Mutating a minibinder against 5-formyltetrahydrofolate cyclo-ligase

The target was 5-formyltetrahydrofolate cyclo-ligase from Nitrososphaeria.

Target sequence: MSGNKDLLRIRFLSFRKNLSSYDVFIKSWFAQENFLNSIFFSKSKAIGVYYPILNEVQTFRIIRKSLLLKKRVCLPRMQDGKITFHSITNLNNLKTGKYNIKEPLLKVNYECENIDTLITPGIVFDRLGYRIGYGKGYYDGFLERFSKSKNNITSIGLGYEFQIILEFIPYEPHDIKLDVLITNKEIVLT

Starting binder sequence: MITKESDLTPGERKDIKELKRLMKEFKQGKLTTDEELERLERLFEFVAESFEDAEALEAVLDEIVE

Folding the sequences together gives this model.
Amino acid sequence: MSGNKDLLRIRFLSFRKNLSSYDVFIKSWFAQENFLNSIFFSKSKAIGVYYPILNEVQTFRIIRKSLLLKKRVCLPRMQDGKITFHSITNLNNLKTGKYNIKEPLLKVNYECENIDTLITPGIVFDRLGYRIGYGKGYYDGFLERFSKSKNNITSIGLGYEFQIILEFIPYEPHDIKLDVLITNKEIVLT
Amino acid sequence: MITKESDLTPGERKDIKELKRLMKEFKQGKLTTDEELERLERLFEFVAESFEDAEALEAVLDEIVE
């Protein structure tokens, strides 16, 4: 079971790694455009969104437009085996943290308590809304905590079209299904 | 709104030509500074606002692939 996920992870990380900067720019632009033109963006008030690394779909259009429209923008921070989200007012007040990921500064940025929309990275997605990430389960843990707190959060996987596979990803009982997948080619309601 | 190249004003035609040039240079690895990439992004977004949808924009941009 976990060995099959590891093989998919390695293969699709390789596909993503081989994208040129041009491919990343173009595909990311259209993936973000699909979200920005969606009802999920127009209805959102507080967006949890990742800082892209390692050829992940870029998120800077989402961040900038959200800040311009006065939506709360919250970036992830990894601490003590958990992911928490902290508000930002611009992209200049970040630091390099765990795993070389840019993170909000704790003394400047407050933890977000009311995220209504979560933009989730992934390496592979299936059409049921399950994903393969880096193997730490941080986003699944975060989403599980929110489902138990009665907060309604729309979870969105943001990826490239090739990252959605036709096969089903083997899932564990603790894996959390995403509500929406958005790529440069389509929006999938799961 | 623009659905094809024949709909372009002279100013729009000039902006699309500059965008195509910058994207060709980007594809060739010739745009490397943050300032150059920000300029490309701003021009791309400005041009994209003139098109009816992403499909029409992509069709015009596909000429750059050649």

All structures and binding effects described here were predicted by computation, and none was measured.

Design 1. In terms of predicted binding, E18→K with Q28→E was a step backward from the incumbent, the best design so far, which here was the starting binder. Both positions lay in the binder's first helix, and neither had kept a steady contact with the target. The mutant could not be placed on the target with confidence. Changing charges can affect a helix or its long-range electrostatics, but the contacts offered no explanation. Both mutations were dropped.

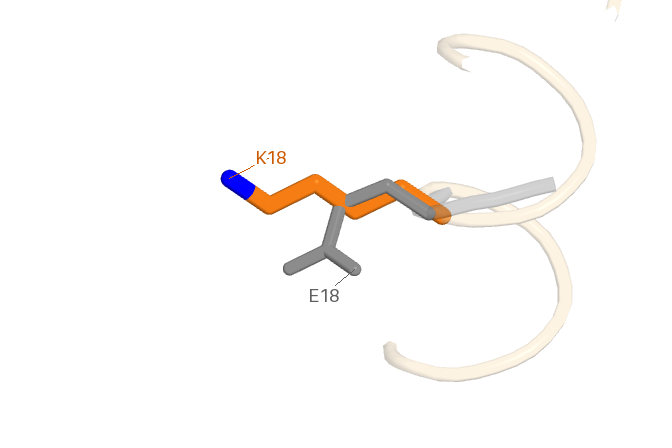
E18→K, with the variant laid onto the earlier pose and no target residue near enough to draw; close-ups show old side chains in gray, new ones in orange and target residues in blue. In every panel, a dashed line is a polar contact in that particular model; only those that persist from model to model count as bonds in the text.

Design 2. Following F26→A and F44→E, the complex was predicted to be much less stable. The binder's F26, in helix 1, had rested against target S21, Y22 and F25, while F44, in helix 2, had covered target F25, I26 and W29. No reliable pose emerged for the mutant. Alanine removed one ring and glutamate put a charge in place of the other, plausibly leaving a largely nonpolar target surface without partners. The incumbent stayed.

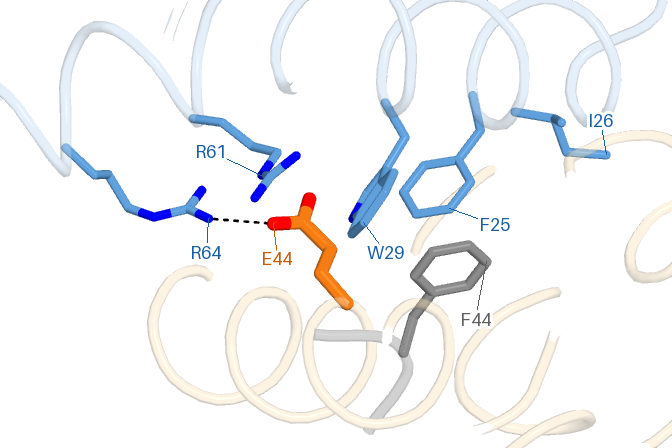
F44→E, shown with target F25, I26, W29, R61 and R64.

Design 3. The combination M23→S, K27→R and E45→Q was computed to impair binding severely. In the binder's first helix, M23 had touched target Y22 and I26, and K27 had lain against Y22. In the second, E45 had formed salt bridges with target R61 and K65. The mutant's position was uncertain. Serine offers little nonpolar surface and glutamine cannot form a salt bridge, so either could have outweighed the conservative change to arginine. None was kept.

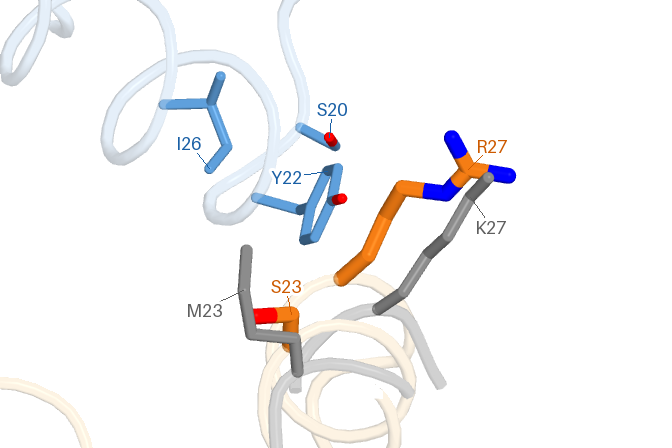
M23→S and K27→R, with the variant laid onto the earlier pose beside target S20, Y22 and I26.

Design 4. The M23→Q, K27→D, E58→M mutant was expected to bind less avidly than the incumbent. Besides altering the two binder residues that met target Y22, it replaced E58 in helix 3, which had leaned on target F30 and paired with K185 in a target loop. No trustworthy arrangement was found. More polar side chains may have suited the tyrosine ring poorly, and methionine could not have preserved the ion pair. All three were discarded.

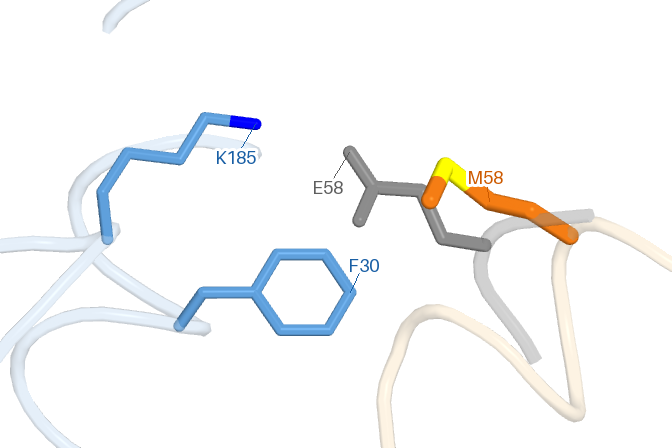
E58→M, with the variant laid onto the earlier pose beside target F30 and K185.

Design 5. For this binder, F44→M with E58→Y hindered predicted binding. The modelling did not settle on a pose, so the new contacts were unknown. Methionine is nonpolar, but it lacks the flat, rigid face that F44 had presented to target F25, I26 and W29. Tyrosine might have covered target F30, yet it gave up the negative charge facing K185. Either loss could have mattered, and the incumbent was retained.

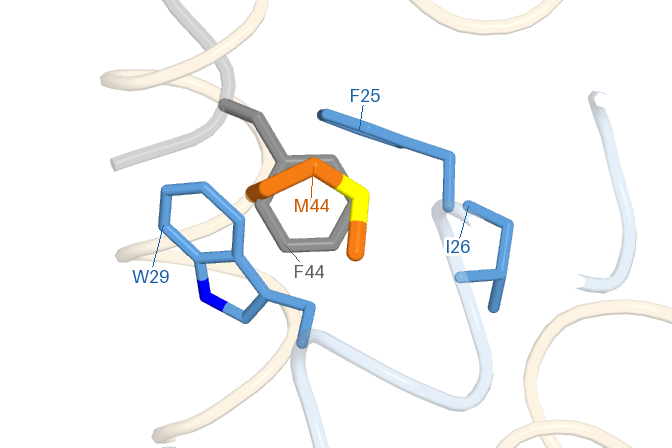
F44→M, shown with target F25, I26 and W29.

Design 6. Carrying F26→I, F44→L and E45→S, the binder was predicted to attach far less firmly. Its placement was again unresolved. Both phenylalanines, which had flanked target F25, became smaller aliphatic residues, and serine removed the charge that had engaged target R61 and K65. Keeping positions 26 and 44 hydrophobic was not enough in this combination, although their effects could not be separated from the lost salt bridges. Nothing was carried forward.

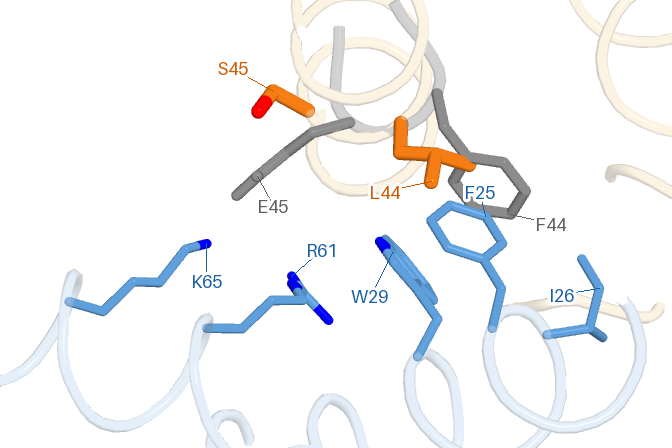
F44→L and E45→S, with the variant laid onto the earlier pose beside target F25, I26, W29, R61 and K65.

Design 7. In predicted binding, F44→V with L57→I was a long step back from the incumbent. The binder's L57, in helix 3, had nestled against target W29 and F30, sharing the tryptophan with F44. The mutant had no dependable pose. Valine is much shorter than phenylalanine, and both new residues branch close to the backbone, which helices tend to disfavor. The packing around target W29 may therefore have suffered from two sides. The pair was rejected.

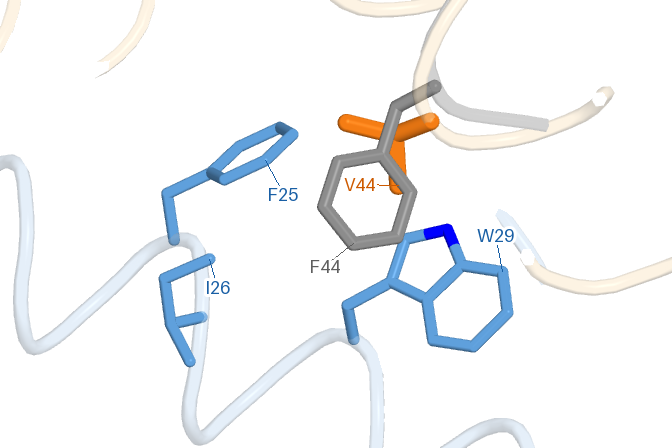
F44→V, with the variant laid onto the earlier pose beside target F25, I26 and W29.

Design 8. After F26→Y and K27→M, the modelled complex was about as stable as before. The binder shifted, so that Y26 met target F25 and F60 in place of the old S21, Y22 and F25, and M27 lay on target S21 and V24 rather than Y22. Binder K20 picked up target Y22, while binder M23 and L40 reached F25. In exchange, binder E41, A48 and L57 lost their respective contacts with target F25, W29 and F30. The gains and losses apparently balanced, and the incumbent stood.

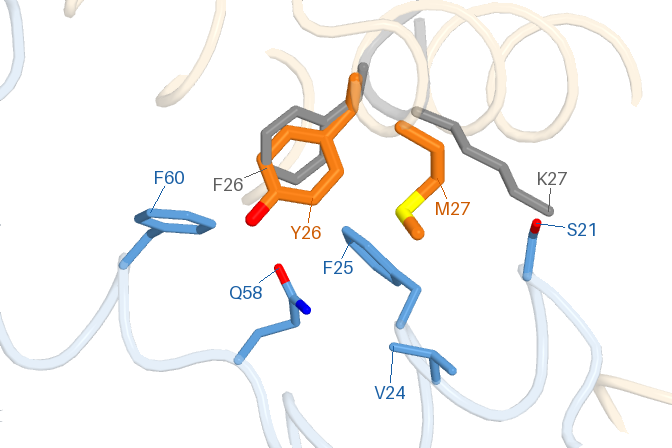
F26→Y and K27→M, with the old binder laid onto the new pose beside target S21, V24, F25, Q58 and F60.

Design 9. Together, F26→S, F44→W and A54→I were computed to weaken binding greatly. The binder's small A54, in helix 3, had sat against target F30. No convincing pose was obtained for the mutant. Serine withdrew nonpolar bulk near target Y22 and F25, whereas tryptophan and isoleucine added it near W29 and F30. A gap at one end and crowding at the other was a possible explanation. The mutations were set aside.

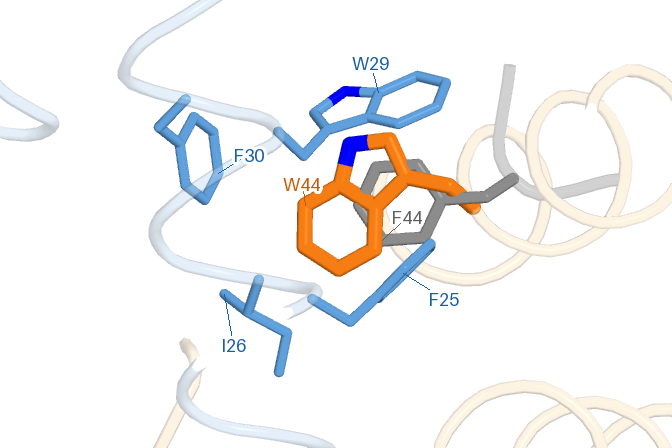
F44→W, shown with target F25, I26, W29 and F30.

Design 10. The M23→L, V65→M mutant was expected to bind more avidly than the incumbent. Binder L23 kept the contact with target Y22 and traded I26 for F25. Near the end of helix 3, V65 had made no lasting contact, but the longer M65 reached target I26 and F30. Binder L40 also gained target F25, and the backbone of binder I64 formed a hydrogen bond to Y22. Fuller coverage of the nonpolar patch probably helped, though neither mutation was tested alone. This design became the incumbent.

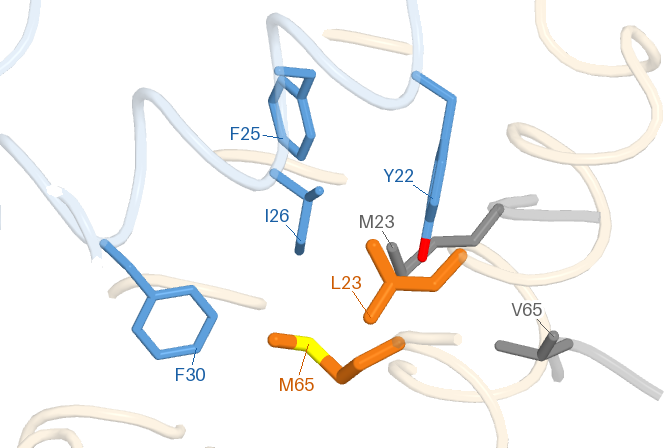
M23→L and V65→M, shown with target Y22, F25, I26 and F30.

Design 11. For this binder, F26→L, F44→A and I64→V strongly hindered predicted binding. In the incumbent, F44 had spanned four target residues, F25, I26, W29 and F30, a surface that alanine could hardly cover. The mutant's pose was too uncertain to read. The hydrogen bond from binder I64 to target Y22 had used the backbone, so valine need not have broken it, and leucine kept position 26 fairly large and nonpolar. F44→A was thus the likeliest cause. The incumbent was unchanged.

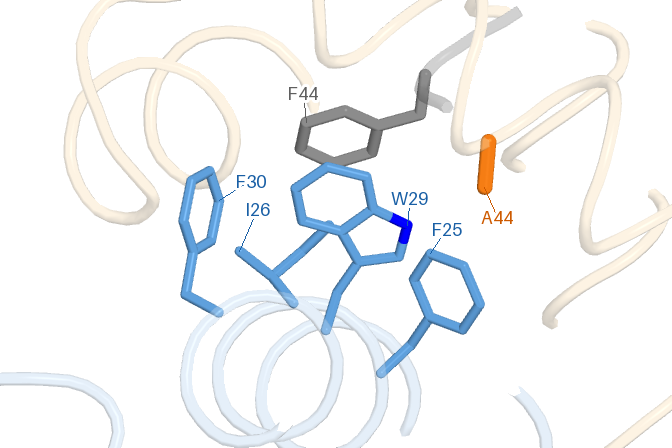
F44→A, shown with target F25, I26, W29 and F30.

Design 12. Carrying F26→L and E45→D, the binder was predicted to attach far more firmly. L26 preserved the contacts with target S21, Y22 and F25, so a ring was not essential there. The shorter D45 gave up the salt bridge to target K65, kept the one to R61 and added a hydrogen bond to W29. Along the same helix, binder E38 gained packing and a salt bridge with target R64, and E41 settled against R61. Meanwhile, binder I64 lost its hydrogen bond and M65 left target I26 and F30. A closer fit of helix 2 may have outweighed these losses, but the credit belonged to the pair, and both entered the new incumbent.

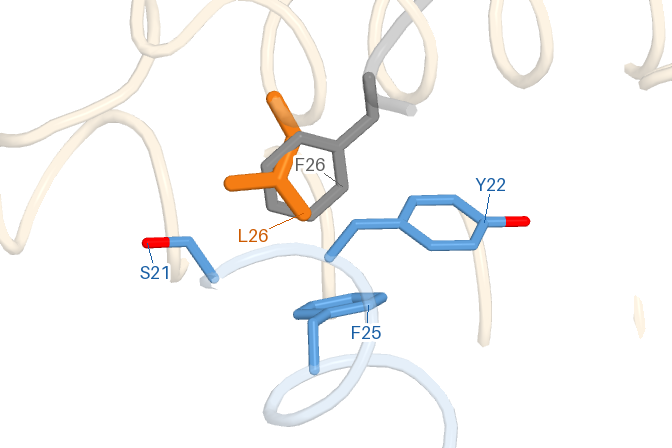
F26→L, shown with target S21, Y22 and F25.

Design 13. In terms of predicted binding, L26→I with E38→D fell far behind the incumbent. The binder adopted a different pose. Its I26 lay on target F30, away from the S21, Y22 and F25 that leucine had touched, and D38 had no stable contact where glutamate had engaged target R64. Isoleucine is the same size as leucine but branches nearer the backbone, so shape may have mattered at position 26. The shorter acid could also have contributed. This pair was not adopted.

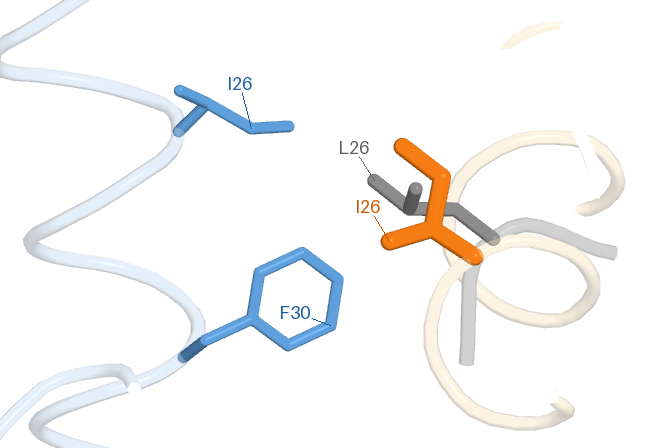
L26→I, with the old binder laid onto the new pose beside target I26 and F30.

Design 14. Following E38→D, D53→T and L61→I, the complex was predicted to be more stable. Binder D38 kept the salt bridge to target R64, though not the packing. Position 53, in a binder loop, made no steady contact before or after. In helix 3, L61 had rested on target F30, whereas I61 only grazed Y22 and I26. These contacts did not explain the gain. However, aspartate was evidently acceptable at 38, which pointed to L26→I as the main trouble in design 13. All three mutations passed into the new incumbent.

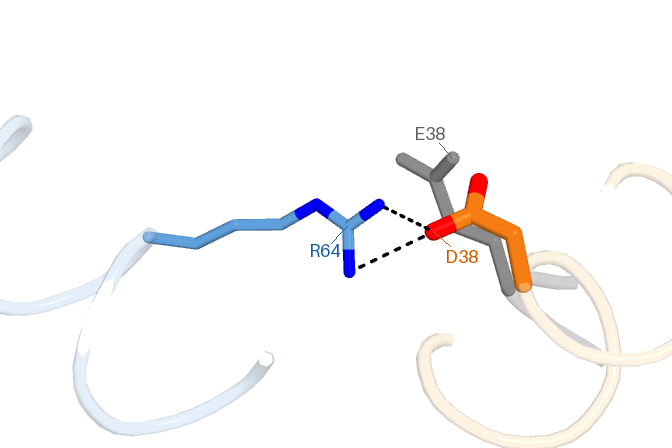
E38→D, shown with target R64.

Design 15. The set F44→M, D45→M and A54→F was computed to impair binding heavily. Binder M44 still touched target F25 and W29 but lost I26 and F30. M45 lay against target W29, with neither the hydrogen bond to it nor the salt bridge to R61. F54 kept target F30 and added E33, and binder R42 no longer sat close to the like-charged target R64. Those apparent benefits seemingly could not repay the thinner packing and lost polar bonds, so the incumbent remained.

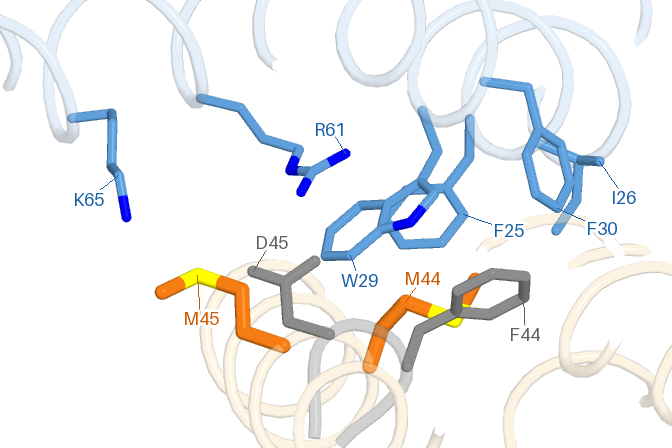
F44→M and D45→M, shown with target F25, I26, W29, F30, R61 and K65.

The best binder overall was design 14, which carried M23→L, F26→L, E38→D, E45→D, D53→T, L61→I and V65→M. It was predicted to bind far better than the starting sequence, with a confidently modelled interface.

Final binder sequence: MITKESDLTPGERKDIKELKRLLKELKQGKLTTDEELDRLERLFDFVAESFETAEALEAVIDEIME

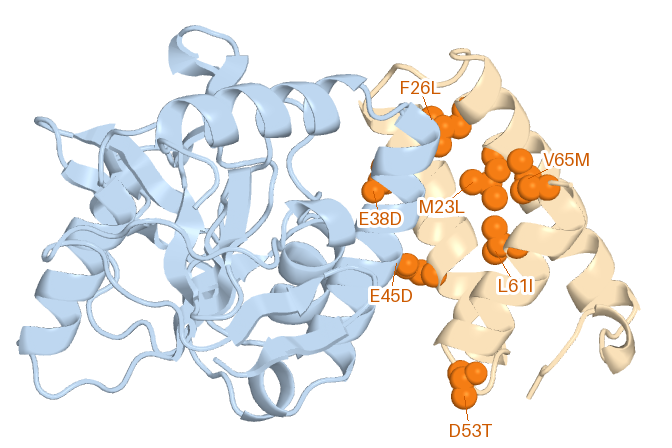
The whole final complex, with the target in pale blue, the binder in pale orange and side chains that differ from the start as orange spheres.

The predictions favored a binder that covered the target's helical patch of Y22, F25, I26, W29 and F30 with well-fitted nonpolar side chains. Phenylalanine at binder position 44 lay at the center, and every design that replaced it did worse, though always alongside other mutations. Leucines at 23 and 26 served the Y22 and F25 end, supported by K27, L40 and M65, while A48, A54 and L57 served the W29 and F30 end. Around that patch, the models favored binder acids facing the target's positive charges: D45 for R61, with a hydrogen bond to W29, D38 and E41 for R64, and E58 for K185. Judging from these combined mutations, the changes to avoid were replacing F44, putting a tiny residue or isoleucine at 26, making 23 polar, enlarging A54, and removing the negative charge at 45 or 58.